# Designing a minibinder against a beta-ketoacyl synthase domain

A glutamate stands at the head of an otherwise largely hydrophobic strand in the target, a beta-ketoacyl synthase N-terminal domain-containing protein from unclassified Bacteroidota. That strand and the surrounding helices and loops form the site for a helical minibinder of 63 residues.

Target sequence: MINIDIQKRVEINKNTILVNGIESFSYTENNDFNLFIKSIYKSLNINYPKFYKMSNLCKLGFIASEVLLKDINLTSIDKNKVGVILSNFSSSLQIDIEYQNTIKNIPSPGVFVYTLPNIITGEICIRNGFRGEELFLIQKNFNKEFIFNYVENLFIEGNTTLCISGWVEFDSLGIYHADLYLLKKITLK

Starting binder: SKDLEELKELLRQMKEDIRSGEANDEELLQYMKKMQELLIKLGDNMEAQKVYREASRAFKAFR

Modelled complex:
């Protein structure tokens, strides 16, 4: 019998971080995401210089994963069995914009291309040495039920024992939201 | 089911476009979007999820 245990949840929006629904940090001095996200990076004592070159979407997902994994003992975990399954909607919109540009031959200076949260999943996996399933999902809204069922099926297949999964969004208006879960396989007899 | 067969056909078309050299990033992203819509309709169907994972791996390898 397989069961899923939610080890931890992290939400980030409006310059605020919730850990398991409880506020752990808030940056009220201004609404600048770059100052907010850098303050978290520094407060966590992270040493990953590539962070400063990430897009805002990737910075958000990266920091959310660092907060999620804080105080989690990974030394006994088989990193070949750790998955990262993320989702957003902006990748769908970016795909549609690029398709319109190819049809119309319109130059698009300043339009940046990221195809999916797979850049985010890649950075999280590189940072932590995770070599399990990486996946992006394009969803109009965060569909937690679908994603949790997907992860449960990965746990049943036996090649995944721990998974980071959730929603990472940063839209063109600067509105952002991360909602990440650390899901652990529990085998019951 | 009809949705599962359509999902498999999209994977086949996607892989053929890659093999033939006719694929580009935007077209492959449209395949992924259509396949995900079917995947959501199929719910917890494990075969559908395996098909989608194969598509995701092919897309990553192309890029």
């Amino acid at each position: 019998m397989i069961n899923i245990d939610i080890q931890k949840r992290v939400e980030i929006n409006k310059n605020t971080i919730l850990v398991n629904g409880i506020e752990s940090f808030s940056y009220t001095e201004n609404n600048d995401f770059n100052l907010f996200i850098k303050s978290i990076y520094k407060s966590l004592n992270i040493n990953y210089p590539k962070f400063y070159k990430m897009s805002n979407l990737c910075k958000l997902g990266f920091i959310a994963s660092e907060v999620l994994l804080k105080d989690i003992n990974l030394t006994s975990i088989d990193k070949n069995k750790v998955g990262v399954i993320l989702s957003n909607f902006s990748s769908s919109l970016q795909i549609d914009i690029e398709y319109q540009n190819t049809i119309k031959n319109i130059p698009s200076p300043g339009v940046f291309v990221y195809t999916l949260p797979n850049i985010i999943t890649g950075e999280i996996c590189i940072r932590n040495g995770f070599r399990g399933e990486e996946l992006f999902l394009i969803q109009k809204n965060f569909n937690k039920e679908f994603i949790f069922n997907y992860v449960e099926n990965l746990f049943i297949e036996g090649n995944t024992t721990l998974c980071i999964s959730g929603w990472v969004e940063f839209d063109s208006l600067g509105i952002y939201h991360a909602d990440l879960y650390l899901l652990k396989k529990i085998t019951l007899k | 089911s009809k949705d599962l067969e359509e999902l498999k056909e999209l994977l086949r078309q996607m892989k053929e476009d890659i093999r033939s050299g006719e694929a580009n990033d935007e077209e492959l992203l449209q395949y992924m979007k259509k396949m995900q819509e079917l995947l959501i309709k199929l719910g917890d169907n494990m075969e559908a999820q395996k098909v989608y994972r194969e598509a995701s791996r092919a897309f990553k390898a192309f890029r």

All structures and binding effects described here are predicted by computation, not measured. Each variant is built on the baseline, the best design so far, and compared with it. Mutations are always in the binder.

## The binder's second and third helices

What happens when Met32 to Trp in helix 2 joins Met46 to His and Lys60 to Leu in helix 3? Predicted binding is reduced. The mutations add a bulky ring, make one position more polar and remove a positive charge. Neither design has a reliable placement on the target, so contacts cannot explain the loss.

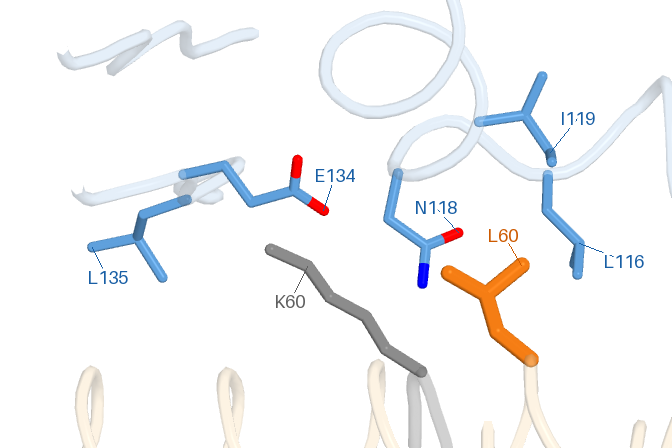
Lys60 to Leu, with the old side chain in gray, the new one in orange, and target residues including Asn118 and Glu134 in blue. Only one of the repeated predictions is pictured each time, with dashes for its possible hydrogen bonds; a bond that most other predictions lack is treated as absent in the text.

How does the binder respond to Gln30 to Ala in helix 2 with Met46 to Leu in helix 3? Predicted binding is essentially unchanged. Alanine and leucine both suit helices, but the binder's position stays uncertain, and the starting design remains the baseline.

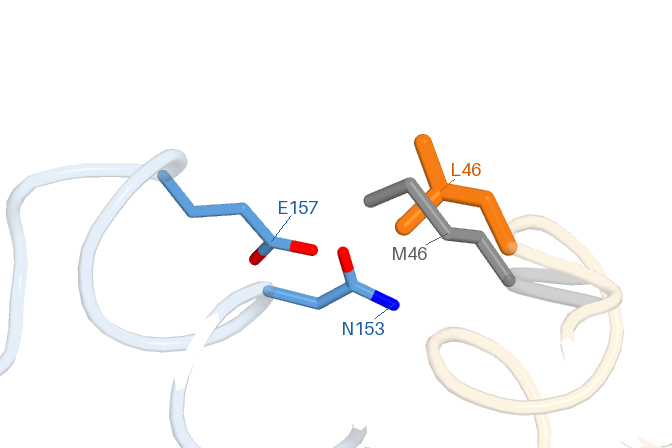
Met46 to Leu, with target Asn153 and Glu157.

What about Leu29 to Met in helix 2 and Phe59 to Tyr in helix 3? This variant is predicted to bind worse. One side chain becomes more flexible and the other gains a hydroxyl, but without a dependable model of the complex, the cause stays open.

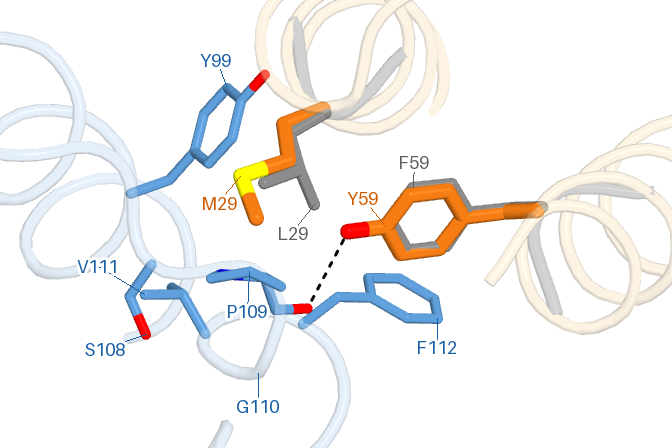
Leu29 to Met and Phe59 to Tyr, with the old binder overlaid on the new pose and target residues including Tyr99, Pro109 and Phe112.

## The target's strand and its flanks

What does Ser56 to Asn, in helix 3, do alone? It is predicted to boost binding greatly, and it enters the baseline. The binder now takes a well-defined position, with Asn56 hydrogen bonding to the backbone of the target's strand glutamate, Glu134, and resting against target Leu135. Asparagine reaches farther than serine, and its amide pairs well with exposed backbone, which may be what fixes the helix in place.

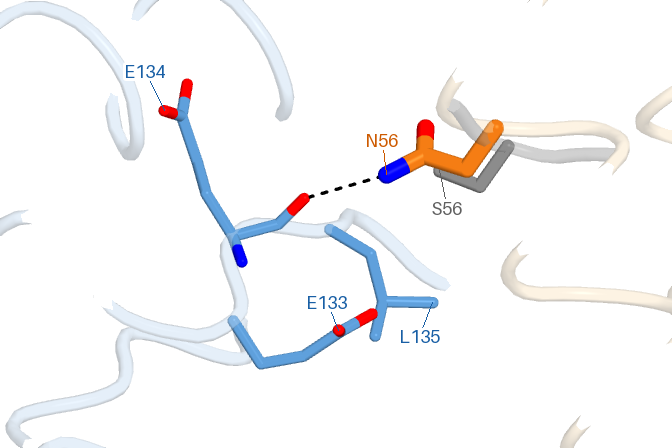
Ser56 to Asn, with target Glu133, Glu134 and Leu135.

How do Gln36 to Glu in helix 2, Asp44 to Glu in the following loop, and Phe59 to Tyr fare together? Predicted binding is sharply reduced, and the placement becomes uncertain again. In the baseline, Gln36 hydrogen bonds to the backbone of target Phe136 and Ile138, Asp44 bonds to target Asn149 and Asn153, and Phe59 only grazes target Asn118. Glutamate lacks glutamine's hydrogen bond donor, but no single mutation can be blamed here.

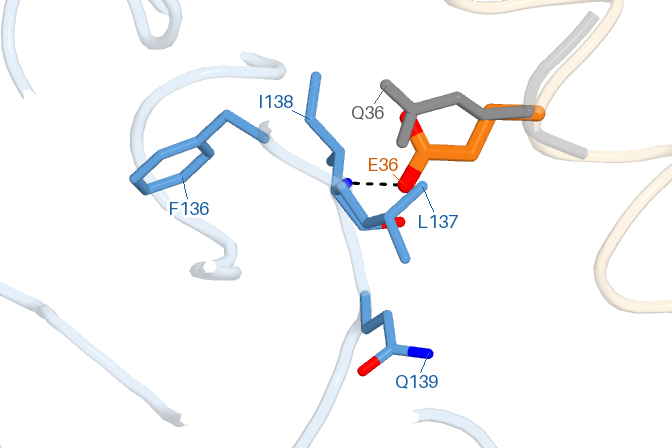
Gln36 to Glu, with the target strand from Phe136 to Gln139.

What follows from Leu29 to Ala combined with Gln49 to Ile and Lys60 to Arg, both in helix 3? The variant is predicted to bind much worse and has no settled pose. Before the change, Leu29 lies against target Ile95, Phe112, Leu116 and Phe136, Gln49 hydrogen bonds to target Asn153, and Lys60 forms a salt bridge with target Glu134. Disturbing all three areas at once may be more than this arrangement tolerates.

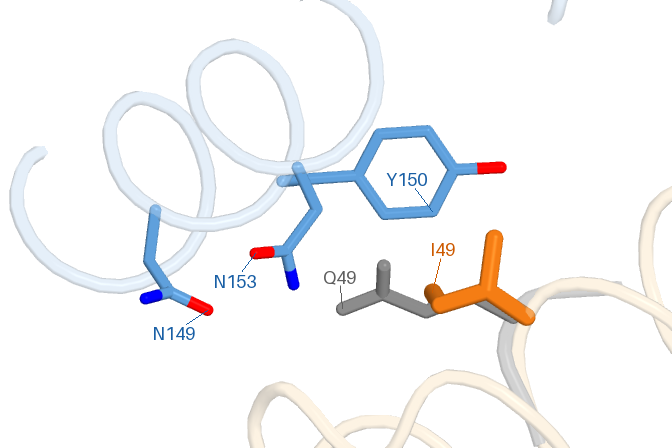
Gln49 to Ile, with the variant overlaid on the earlier pose beside target Asn149, Tyr150 and Asn153.

What if Gln36 to Glu and Gln49 to Ile come with Ile40 to Leu in helix 2? Predicted binding is improved, and all three are carried forward. The binder shifts, and Glu36 hydrogen bonds to target Ser91 in place of glutamine's bonds to the strand backbone. Where Ile40 met target Phe146, Leu40 nestles against target Phe89, Ile138, Gln139 and Lys140. Ile49 gives up the bond to target Asn153 and sits among target Leu137, Phe146 and Tyr150.

Fuller hydrophobic packing plausibly helps, though the credit belongs to the set. Two of these mutations also appeared in large predicted losses, so their effects may depend on what accompanies them.

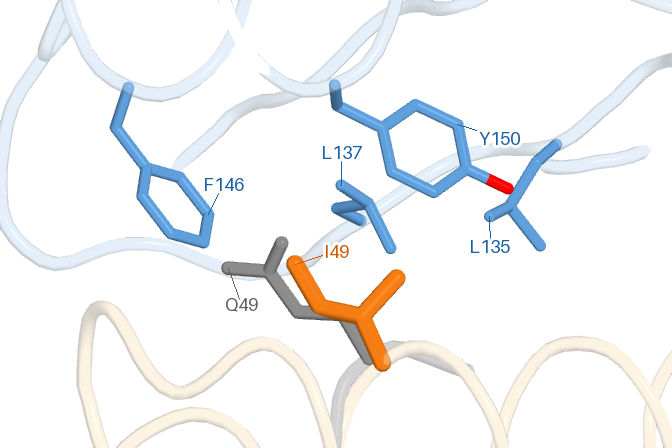
Gln49 to Ile, with the old binder overlaid on the new pose beside target Leu135, Leu137, Phe146 and Tyr150.

## Around target Leu116, Asn118 and Ser91

Does Phe59 to Leu make a difference? It is predicted to diminish binding. Phe59 now leans on target Leu116, whereas leucine only brushes that residue and target Asn118. Binder Asn56 also loses its bond to the backbone of target Glu134, suggesting that the larger ring helps seat this end of helix 3.

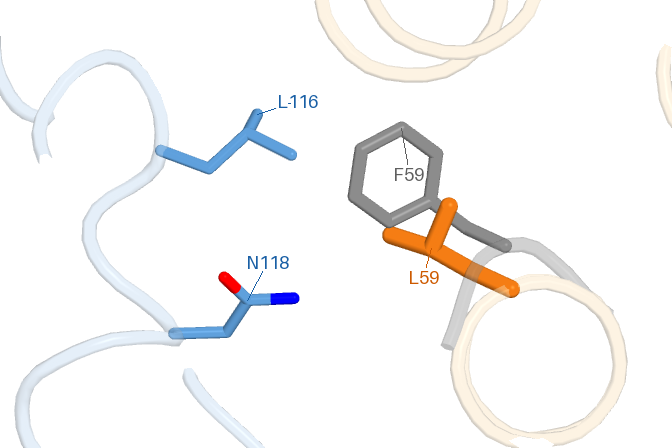
Phe59 to Leu, with target Leu116 and Asn118.

What is the effect of reversing a charge with Lys60 to Asp? The variant is predicted to bind worse. Lysine lies along target Glu134 and pairs with its charge, while the short aspartate scarcely reaches target Asn118. The backbone bond made by binder Asn56 disappears too. An acid is probably a poor partner for this acidic part of the target.

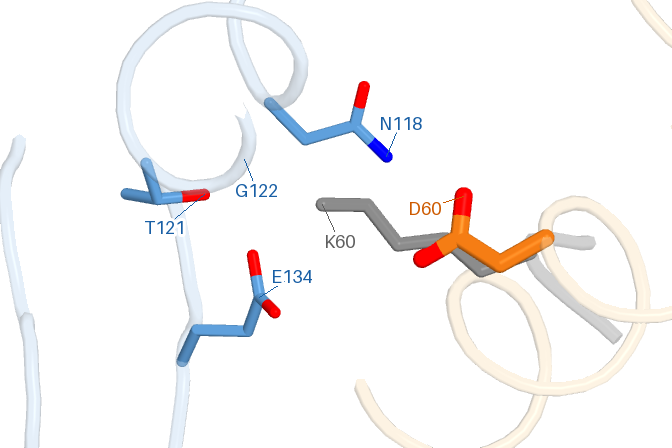
Lys60 to Asp, with target Asn118, Thr121, Gly122 and Glu134.

How does the interface take Glu36 to Phe? Predicted binding falls steeply, and no reliable pose remains. Glu36 hydrogen bonds to target Ser91 while touching target Ile138. Phenylalanine cannot make that bond, and its rigid ring may be too bulky for the space.

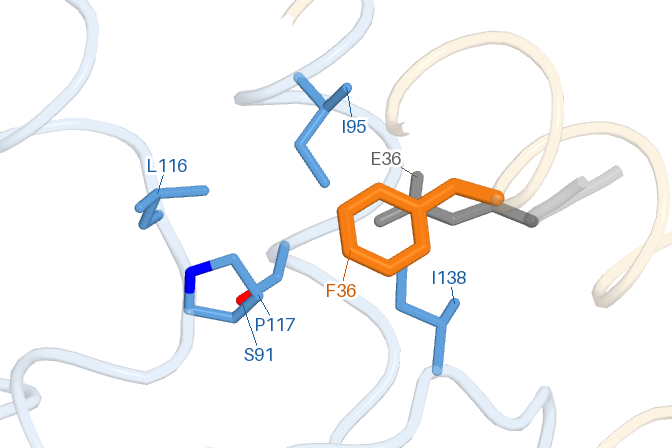
Glu36 to Phe, with target residues including Ser91, Pro117 and Ile138.

What comes of Tyr52 to Phe with Lys60 to Arg, both in helix 3? The pair is predicted to boost binding, and this variant becomes the baseline. Tyr52 contacts target Leu135, and Phe52 reaches target Leu137 as well, so a ring without a hydroxyl seems to suit these nonpolar neighbors. Arg60 keeps the salt bridge to target Glu134 and adds hydrogen bonds to target Thr121 and the backbone of target Asn118. Binder Asn56 gains another bond to Glu134. This comparison alone cannot divide the credit.

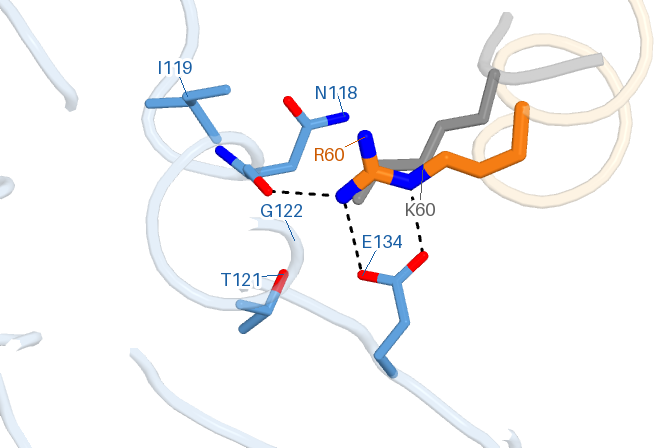
Lys60 to Arg, with target residues including Asn118, Thr121 and Glu134.

## The binder's loop and the start of helix 2

Does lengthening an acid with Asp44 to Glu matter? Predicted binding is about the same, so Asp44 stays. Either side chain hydrogen bonds to target Asn143 and rests against target Phe146. The loop apparently has room for the extra methylene group.

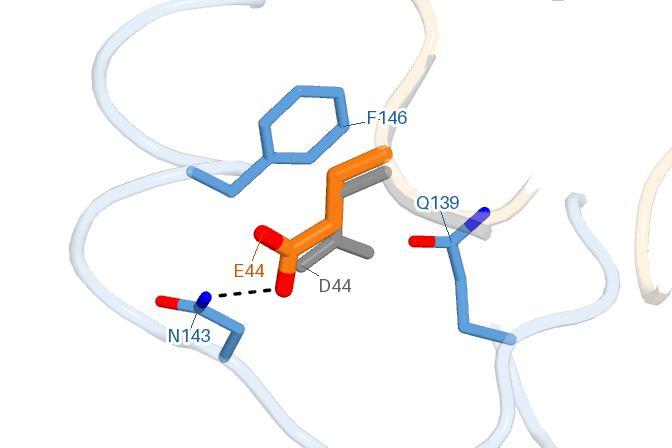
Asp44 to Glu, with target Gln139, Asn143 and Phe146.

Where do Leu29 to Ala and, in helix 3, Arg57 to Lys leave the design? They leave predicted binding roughly unchanged and are not kept. Leu29 touches target Phe112, Thr115 and Leu116, and alanine retains Phe112 and Leu116 while exchanging Thr115 for Val113. Lys57 loses arginine's salt bridge to target Glu133. New contacts may compensate, including a hydrogen bond from binder Lys33 to target Thr115.

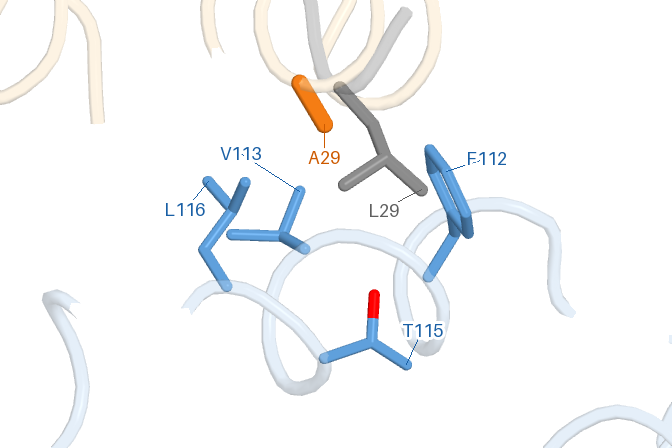
Leu29 to Ala, with target Phe112, Val113, Thr115 and Leu116.

What happens when Glu36 to Ser accompanies the loop mutations Gly43 to Ala and Asp44 to Gln? The variant is predicted to bind far worse, with no clear placement. Serine may be too short to replace Glu36 against target Ser91 and Ile138. Gly43 hardly meets target Gln139, but alanine could restrict the loop's shape, and glutamine could alter the bond from position 44 to target Asn143. These possibilities cannot be separated.

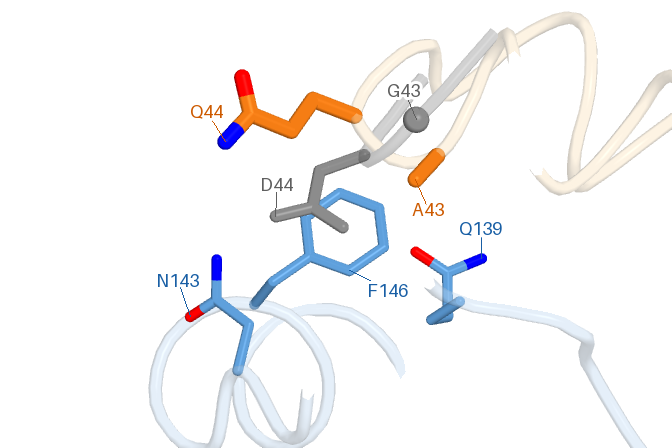
Asp44 to Gln and Gly43 to Ala, with the variant overlaid on the earlier pose beside target Gln139, Asn143 and Phe146.

How does Glu27 to Ile, early in helix 2, turn out? Predicted binding is reduced. Neither side chain makes lasting contact with the target. Elsewhere, binder Asn56 loses a bond to target Glu134 while binder Glu26 gains one to target Tyr99, but the contacts give no direct explanation.

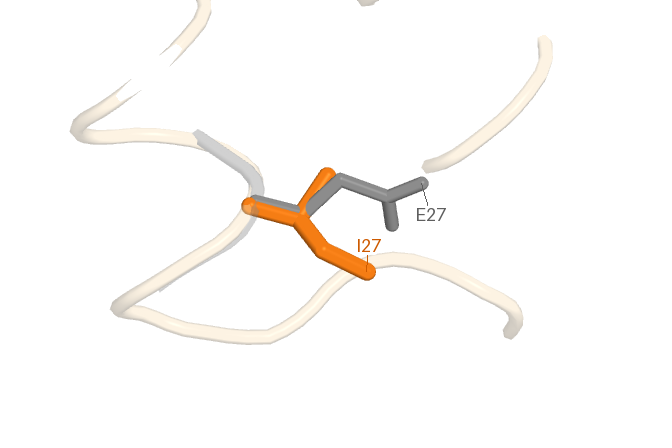
Glu27 to Ile, with no target residue near enough to draw.

What about the adjacent mutations Asp25 to Asn and Glu26 to Trp? Together they are predicted to diminish binding severely, and the pose becomes unreliable. In the baseline, Asp25 sits against target Phe112, and Glu26 only skims target Tyr99 and Phe112. Tryptophan's bulk could interfere, or removing two acids could destabilize the start of the helix, where negative charge is generally favorable.

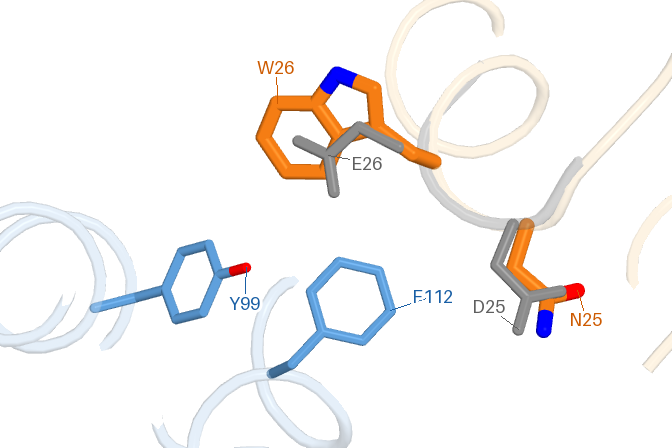
Asp25 to Asn and Glu26 to Trp, with the variant overlaid on the earlier pose beside target Tyr99 and Phe112.

## The end of helix 3

What does the reversal Arg60 to Lys do with Phe52 in place? Predicted binding is effectively unchanged, and the baseline keeps arginine. Lysine preserves the salt bridge to target Glu134 but lacks the hydrogen bonds to target Asn118 and Thr121. Positive charge thus appears to matter more than those extra bonds. The earlier gain may owe more to Phe52, although its contact with target Leu137 also lapses here without evident cost.

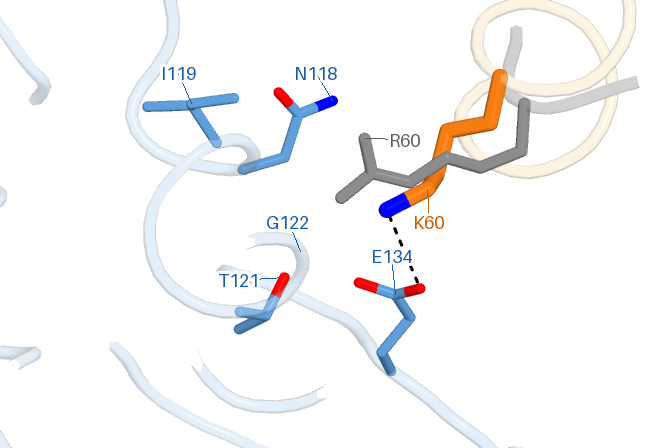
Arg60 to Lys, with target residues including Asn118, Thr121 and Glu134.

## The whole interface

The best design overall carries Gln36 to Glu, Ile40 to Leu, Gln49 to Ile, Tyr52 to Phe, Ser56 to Asn and Lys60 to Arg. It is predicted to bind far better than the start, through a confidently modelled interface.

Final binder: SKDLEELKELLRQMKEDIRSGEANDEELLQYMKKMEELLLKLGDNMEAIKVFREANRAFRAFR

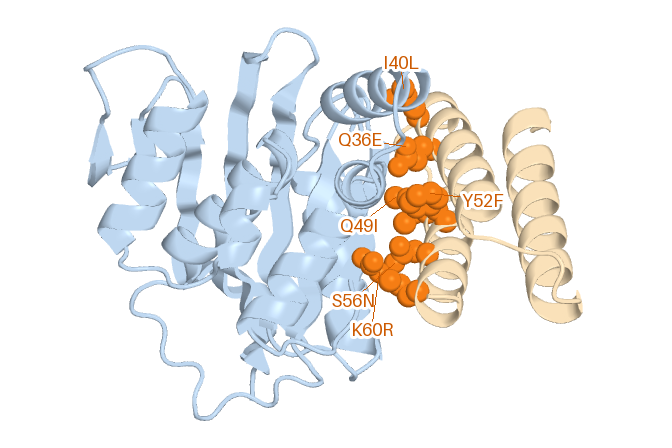
The final complex, with the target in pale blue, the binder in pale orange, and side chains that differ from the start as orange spheres.

Around target Glu134, the predictions favor asparagine at binder position 56 to hydrogen bond with the backbone, and either lysine or arginine at 60 to pair with the charge. Nearby, phenylalanine at 59 is preferred to leucine against target Leu116.

Along the strand and its flanks, they favor hydrophobic side chains: Phe52 on target Leu135 and Leu137, Ile49 against target Phe146 and Tyr150, and Leu40 by target Phe89 and Ile138. With Leu40 and Ile49 present, glutamate at 36 supplies a polar link to target Ser91. Binder Lys33 and Arg53 form modelled salt bridges with target Asp96 and Glu157, respectively, though neither is tested by mutation.

Position 44 accepts either acid, and Ala29 with Lys57 is tolerated in the final design. The predictions argue against aspartate at 60, phenylalanine at 36, isoleucine at 27, Asn25 paired with Trp26, and the combination of Ser36, Ala43 and Gln44.